Side-chain replacements in a nanobody directed at a molybdopterin synthase subunit

The target was the bacterial molybdopterin synthase sulfur carrier subunit.

Target sequence: MKIKLRFFGQLRDLTKRDEIELEVQNKTTVGDLIWLVGERFPQLREHLKVVSFAVDNEYATKDSELKDGNEVGLLPPISGGSHG

Starting nanobody, numbered sequentially along the chain: QVQLVESGGGVVQTGDSLMLSCTVSGHISGLSIMGWFRQTPRKQREFVAAISIRNGVTIYGNSVKGRFTVSRDNAKNMVYLRMNSLKPEDTAVYFCAVYVDVSPDPFSFGYEEYWGQGTQVTVSS

Here is the predicted structure of the unmutated complex.
Amino acid sequence: MKIKLRFFGQLRDLTKRDEIELEVQNKTTVGDLIWLVGERFPQLREHLKVVSFAVDNEYATKDSELKDGNEVGLLPPISGGSHG
Amino acid sequence: QVQLVESGGGVVQTGDSLMLSCTVSGHISGLSIMGWFRQTPRKQREFVAAISIRNGVTIYGNSVKGRFTVSRDNAKNMVYLRMNSLKPEDTAVYFCAVYVDVSPDPFSFGYEEYWGQGTQVTVSS
Repeated sequence: MKIKLRFFGQLRDLTKRDEIELEVQNKTTVGDLIWLVGERFPQLREHLKVVSFAVDNEYATKDSELKDGNEVGLLPPISGGSHG
Repeated sequence: QVQLVESGGGVVQTGDSLMLSCTVSGHISGLSIMGWFRQTPRKQREFVAAISIRNGVTIYGNSVKGRFTVSRDNAKNMVYLRMNSLKPEDTAVYFCAVYVDVSPDPFSFGYEEYWGQGTQVTVSS
């Protein structure tokens, strides 16, 4: 199945991309996807330890199963609640 | 503390099969993915295969797809790599690695990775 992965904040700068498309097996979870991203983009590995994830614009747990065509956003943390 | 014990390496001939095993011991709450990597002379470490512990989703490197199979035994915290149709190019030190999610928050993710010492596989022509 195909997943669209979107990079936000400094993840966009580190990857030089807004988004990529990945092909994964059925039953792949958000957690599996994050591991795969760390293998594809080693420069992200430390950042991936603290990102949040959204599936089709709703926050998801790491155990959430993905469906074909899902859009997964990787959202770095916002410091102090006053981040601009 | 997490410990990995690899076994099954050895010297075989072209066309043979071999099965590697990796046992993970210690307190491994959050064990998520187990995988195999290999180091050949003159090359950087290469991804071979991985399996998700929860759902059994597998991922293979292009050079081994169709010849190697990764599998798991969750009850024993073991992962296996069955290598068929071995070639001299498969000669390498094979490493087991595990990835543990240490974040208690279901909405965030933090991996710690642990590596075995490696086992030599040598394929004679």

All structures and effects on binding described here came from computation, and none was measured.

The first variant carried R54V in CDR2, where the nanobody's Arg54 formed a salt bridge with target Asp63. Predicted affinity was essentially unchanged, and the starting design remained the current lead. Val54 made no lasting contact, suggesting that the bridge contributed little.

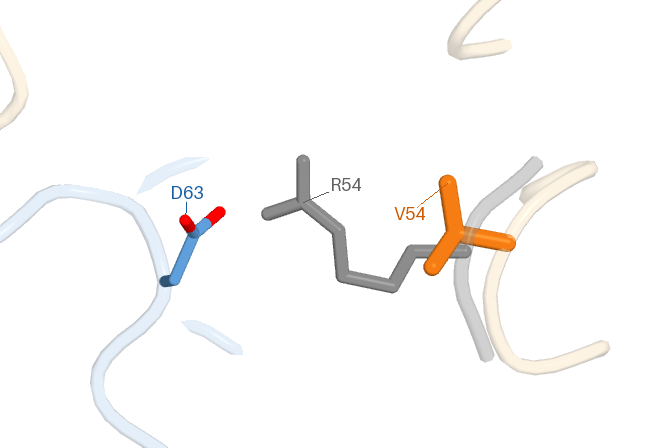
R54V beside target Asp63, with the old side chain in gray, the new one in orange and the target in blue. These views use one predicted model apiece and draw its polar contacts as dashes; the text follows the consensus of the predictions, so the two can differ.

In CDR3, F107G removed a ring that rested against target Ala60 and Thr61. The variant was predicted to bind about as well and was not adopted. Gly107 only grazed the surface, so the ring appeared dispensable.

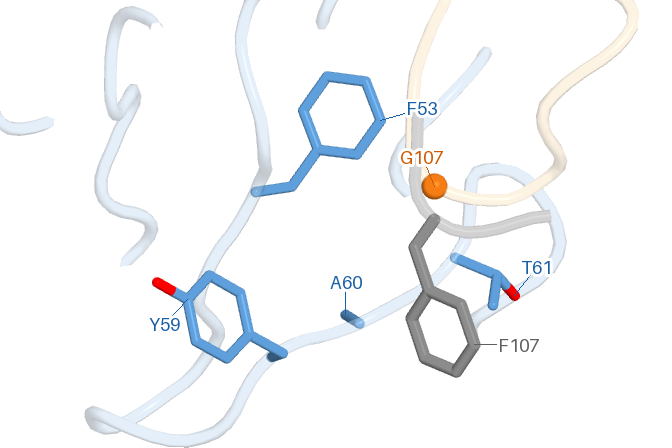
F107G with target Phe53, Tyr59, Ala60 and Thr61.

Y99E replaced a CDR3 tyrosine that lay against target Trp35 and hydrogen-bonded to Glu39. Predicted affinity was lower, and no reliable binding arrangement emerged. Placing a carboxylate near the acidic Glu39 while removing cover from Trp35 was a plausible cause.

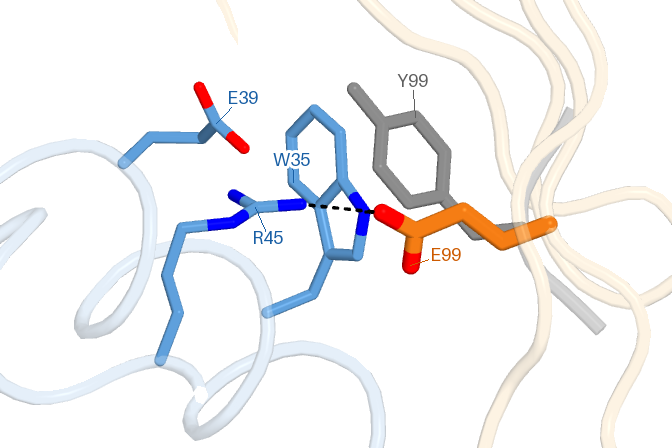
Y99E with target Trp35, Glu39 and Arg45.

S103L and P106I were made together in CDR3. Both original residues hydrogen-bonded through their backbones to target Lys62, and Pro106 also touched Thr61. The modelled interface was comparable, and the current lead stood. Ile106 preserved the proline's contacts, whereas Leu103 merely brushed the target and binder Phe107 left Ala60, apparently at little net cost.

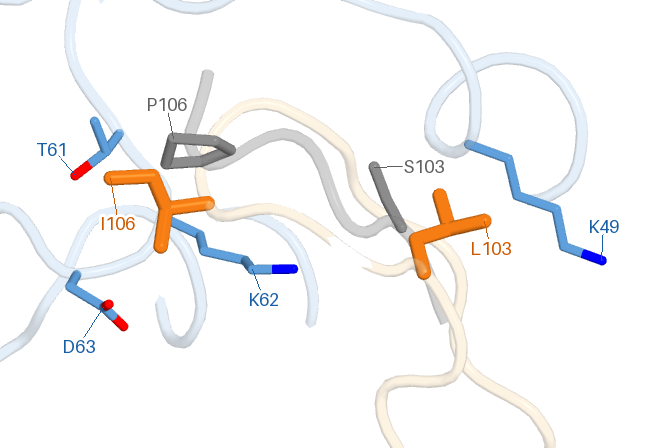
S103L and P106I with target Lys49, Thr61, Lys62 and Asp63.

F109P altered the CDR3 residue lodged against target Gly31, Ile34, Phe53 and Lys62. This variant was predicted to bind better and became the current lead. Pro109 retained those contacts except Gly31. Binder Ser108 exchanged its bond to Lys62 for one to the backbone of target Lys49, and Pro106 moved off Thr61. A smaller nonpolar residue may have let the loop settle more comfortably.

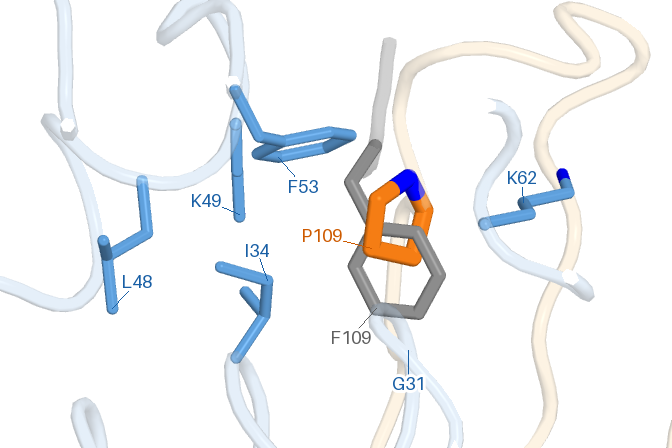
F109P among target Gly31, Ile34, Phe53 and Lys62.

The next variant combined I33Y, at a CDR1 contact with target Trp35, and D105V, at a CDR3 residue whose backbone bonded to target Lys62. Predicted affinity was far lower, and the nanobody could not be placed with confidence. Tyrosine may have crowded Trp35, although the effects of the replacements were not separated.

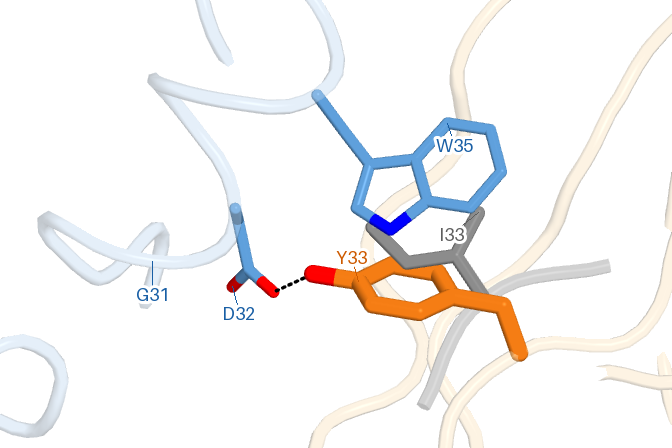
I33Y with target Gly31, Asp32 and Trp35.

E113Q neutralized a CDR3 glutamate that formed a salt bridge with target Arg45. The modelled interface deteriorated sharply, leaving no dependable pose. Because glutamine is close to glutamate in size, loss of the charge was the likeliest explanation.

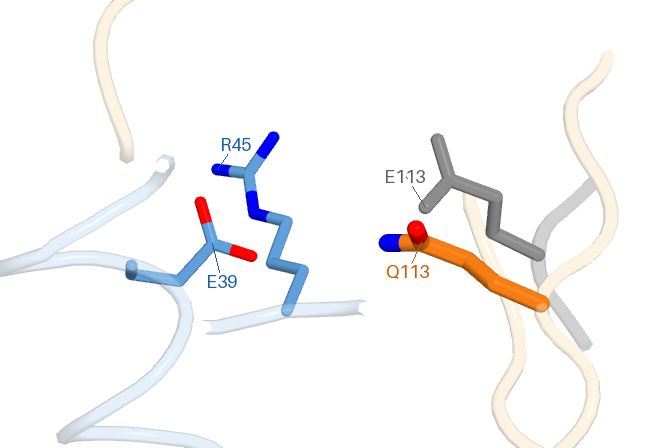
E113Q near target Glu39 and Arg45.

Y99V was paired with P109Q. Tyr99 had contacted target Trp35, and Pro109 had contacted Ile34, Phe53 and Lys62. The pair was predicted to bind worse. Val99 still reached Trp35 and Gln109 met Ile34 and Val51, but binder Ser108 and Tyr111 lost hydrogen bonds, and Glu113 came close to the like-charged target Glu39. That repulsion, or a polar amide in a largely nonpolar site, could have contributed.

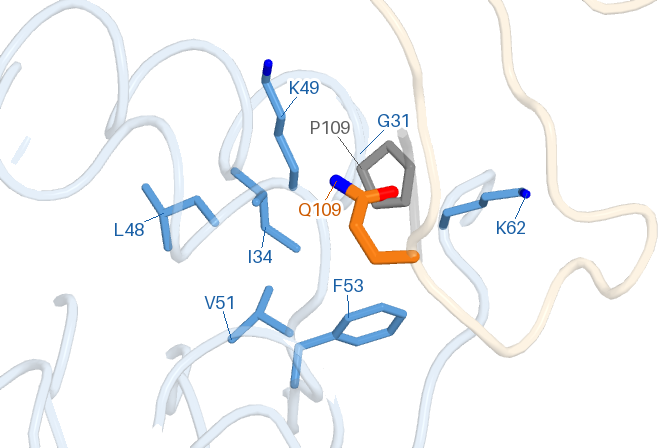
P109Q among target Ile34, Val51, Phe53 and Lys62.

S108D replaced the serine that bonded to the backbone of target Lys49. Predicted affinity fell. Asp108 bonded through its own backbone to Lys62 instead, while binder Pro109 lost contact with Ile34 and Lys62, and Tyr111 lost its bond to Gly31. Unlike a hydroxyl, a carboxylate cannot donate a hydrogen bond, which may have displaced the loop.

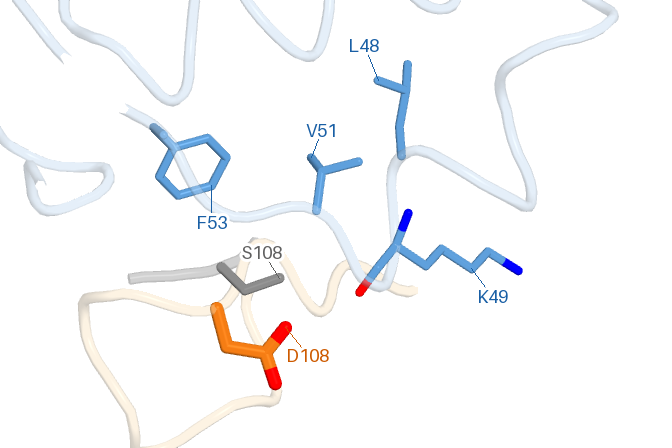
S108D with target Leu48, Lys49, Val51 and Phe53.

I33R and Y99N jointly changed residues that leaned on target Trp35. The modelled interface deteriorated. Arg33 kept that contact and added a salt bridge to Asp32 and a hydrogen bond to the Gly31 backbone, but Asn99 scarcely reached Trp35, and binder Asp101 lost its salt bridge to Lys62. The new polar contacts apparently did not offset the losses.

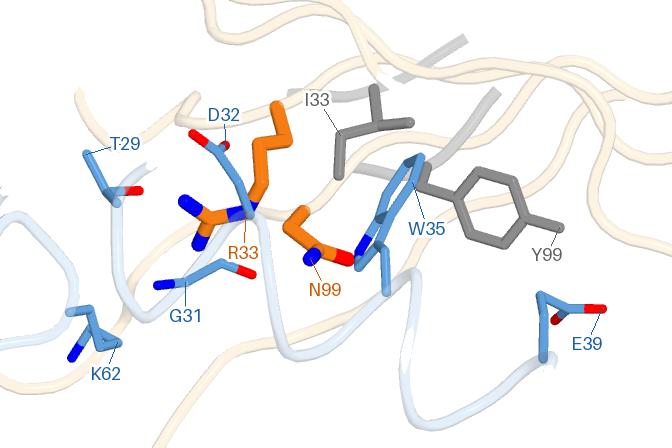
I33R and Y99N with target Gly31, Asp32, Trp35, Glu39 and Lys62.

In CDR2, T58V and I59V altered a threonine hydrogen-bonded to target Gln25 and an isoleucine lying against Trp35 and Leu36. Predicted affinity was lower. Val58 kept only the backbone bond, and Val59 left Trp35 and hardly reached Leu36. Either the missing hydroxyl or the looser packing could have been responsible.

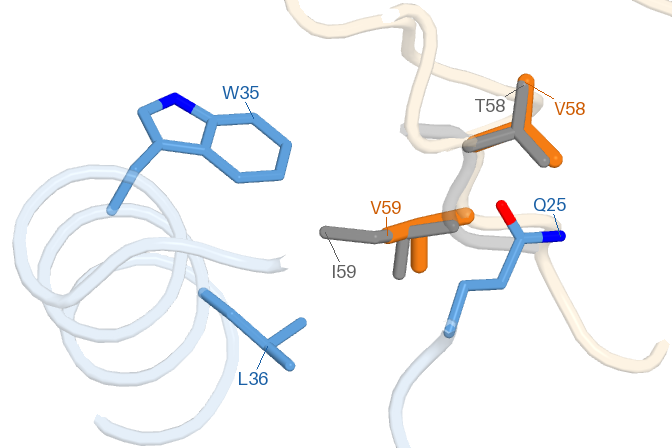
T58V and I59V with target Gln25, Trp35 and Leu36.

D105S and G110D were introduced together in CDR3. The Asp105 backbone bonded to target Lys62, while Gly110 had no persistent contact. Predicted affinity was higher, and both replacements joined F109P in the current lead. Ser105 kept the backbone bond, and Asp110 lay against target Lys49 in a new salt bridge, although binder Phe107 slipped off Ala60. The charge pair offered a reasonable explanation, but neither replacement was tested alone.

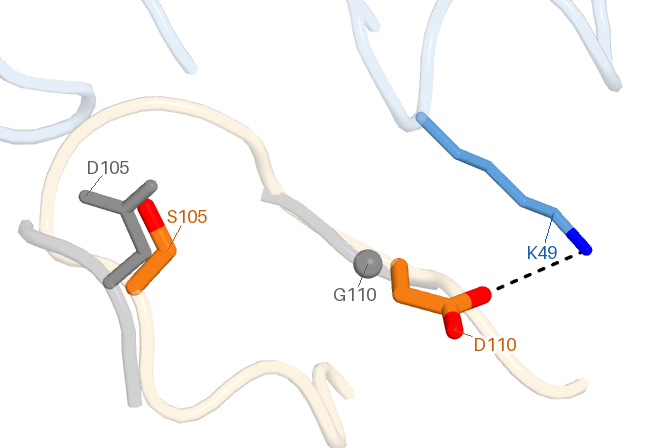
D105S and G110D with target Lys49.

S52Y enlarged a CDR2 serine that hydrogen-bonded to target Asp32. The variant was predicted to bind far worse and yielded no trustworthy complex. There was probably too little room for a ring so close to the target helix.

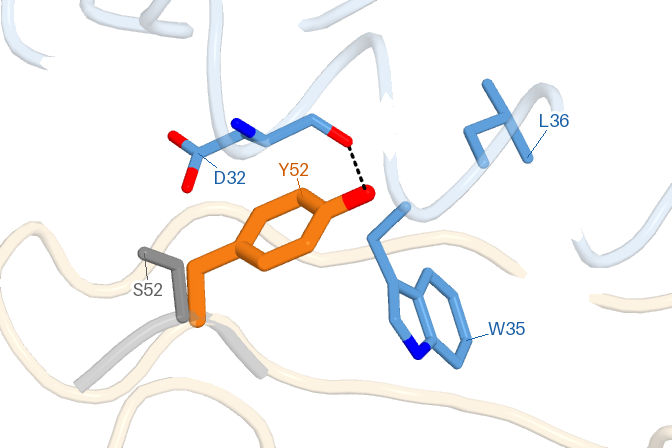
S52Y with target Asp32, Trp35 and Leu36.

P106E and S108G changed residues that, in the current lead, bonded to the backbones of target Lys62 and Val51, respectively. The modelled interface worsened. Glu106 had no stable partner and Gly108 made only glancing contacts, while neighboring hydrogen bonds to Lys62 rearranged. Removing a proline and adding a glycine may have left the loop too flexible.

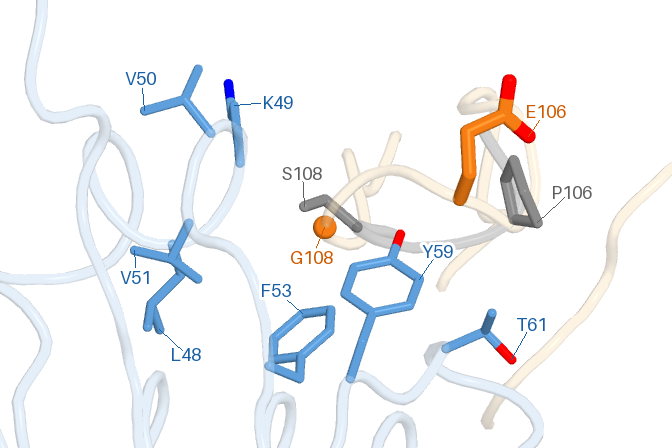
P106E and S108G with target Lys49, Val51, Phe53, Tyr59 and Thr61.

A50L, at a CDR2 contact with target Trp35, was combined with F107Y, at a contact with Thr61. Predicted affinity dropped steeply. Both new residues kept those partners, and Tyr107 also reached Ala60, but framework Phe37 and Phe47 separated from target Glu39 and Trp35, and Ser52 lost its bond to Asp32. These losses suggested that leucine wedged the surfaces apart, though a role for Tyr107 could not be excluded.

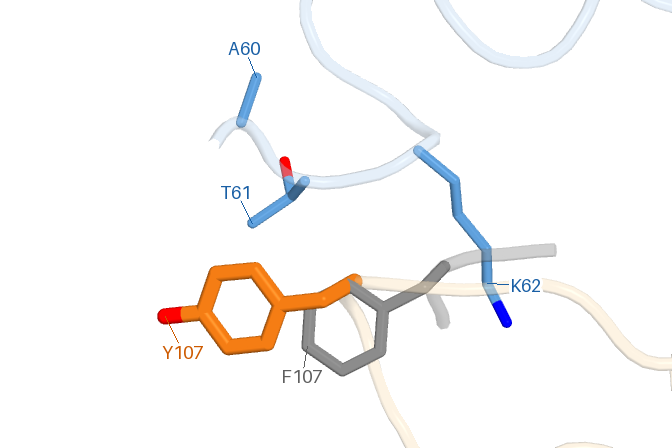
F107Y with target Ala60, Thr61 and Lys62.

P109I replaced the proline, which by then touched target Ile34 and Lys62. The modelled interface improved, and this variant became the current lead. Ile109 also reached Gly31 and Phe53. Elsewhere, binder Asn55 regained a hydrogen bond to Asp32, Asp101 settled against Lys62, and Pro106 returned to Thr61. Isoleucine probably filled the site more fully than proline without the bulk of phenylalanine, although contacts alone did not distinguish it from the original Phe109.

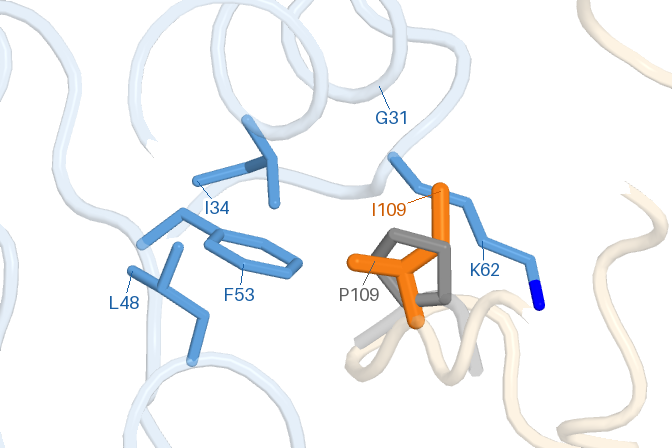
P109I among target Gly31, Ile34, Leu48, Phe53 and Lys62.

A50P and Y111F both changed residues touching target Trp35, with Tyr111 also bonding to the Gly31 backbone. The variant was predicted to bind worse. Both still touched Trp35, but the Gly31 bond disappeared. Binder Phe37 shifted from Glu39 to Trp35, Phe47 reached Leu36, and Tyr99 bonded to Glu39. The lost hydroxyl or backbone strain from proline may have outweighed these gains.

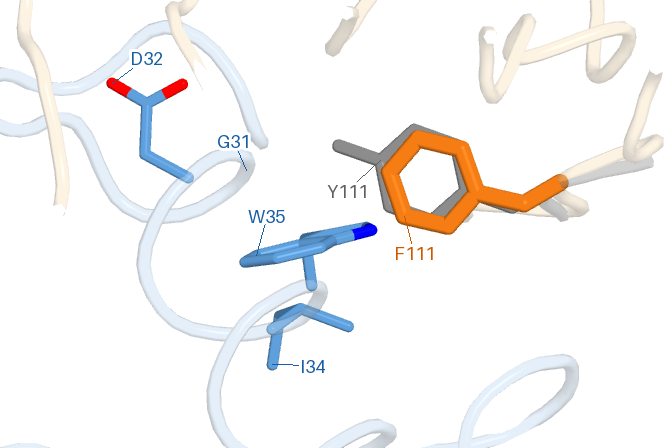
Y111F with target Gly31, Asp32, Ile34 and Trp35.

The best design overall was therefore the P109I variant, which differed from the start by D105S, F109I and G110D. It was predicted to bind far better than the starting nanobody, and its interface was modelled with confidence.

Final sequence: QVQLVESGGGVVQTGDSLMLSCTVSGHISGLSIMGWFRQTPRKQREFVAAISIRNGVTIYGNSVKGRFTVSRDNAKNMVYLRMNSLKPEDTAVYFCAVYVDVSPSPFSIDYEEYWGQGTQVTVSS

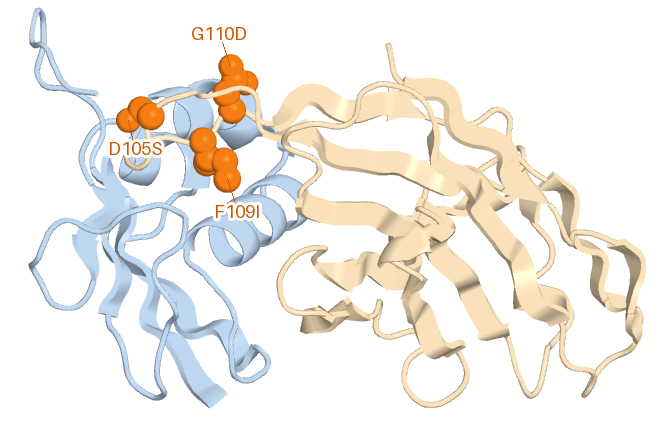
The final complex, with the target in pale blue, the nanobody in pale orange and the side chains of D105S, F109I and G110D as orange spheres.

Taken together, the predictions favored a binder that enclosed target Trp35 with nonpolar and aromatic side chains, here Ile33, Phe47, Ala50, Ile59, Tyr99 and Tyr111. They favored keeping binder positions 50 and 52 small, and retaining the hydroxyls of Ser52, Thr58 and Tyr111 for target Asp32, Gln25 and Gly31, although much of this evidence came from paired replacements.

In CDR3, the clearest preference was for a medium-sized aliphatic residue at 109, facing target Ile34 and Phe53. An acid at 110 opposite target Lys49 was favored together with Ser105. The loop held target Lys62 through Asp101 and backbone hydrogen bonds, and fared best with serine at 108. The predictions also favored keeping Glu113, although its bridge to Arg45 was not among the final contacts. Binder positions 54, 103, 106 and 107 tolerated some change without benefit. The changes to avoid were added bulk beside the Trp35 helix, acids at 99 or 108 and, less certainly, smaller side chains at 59 or 99 and a polar one at 109.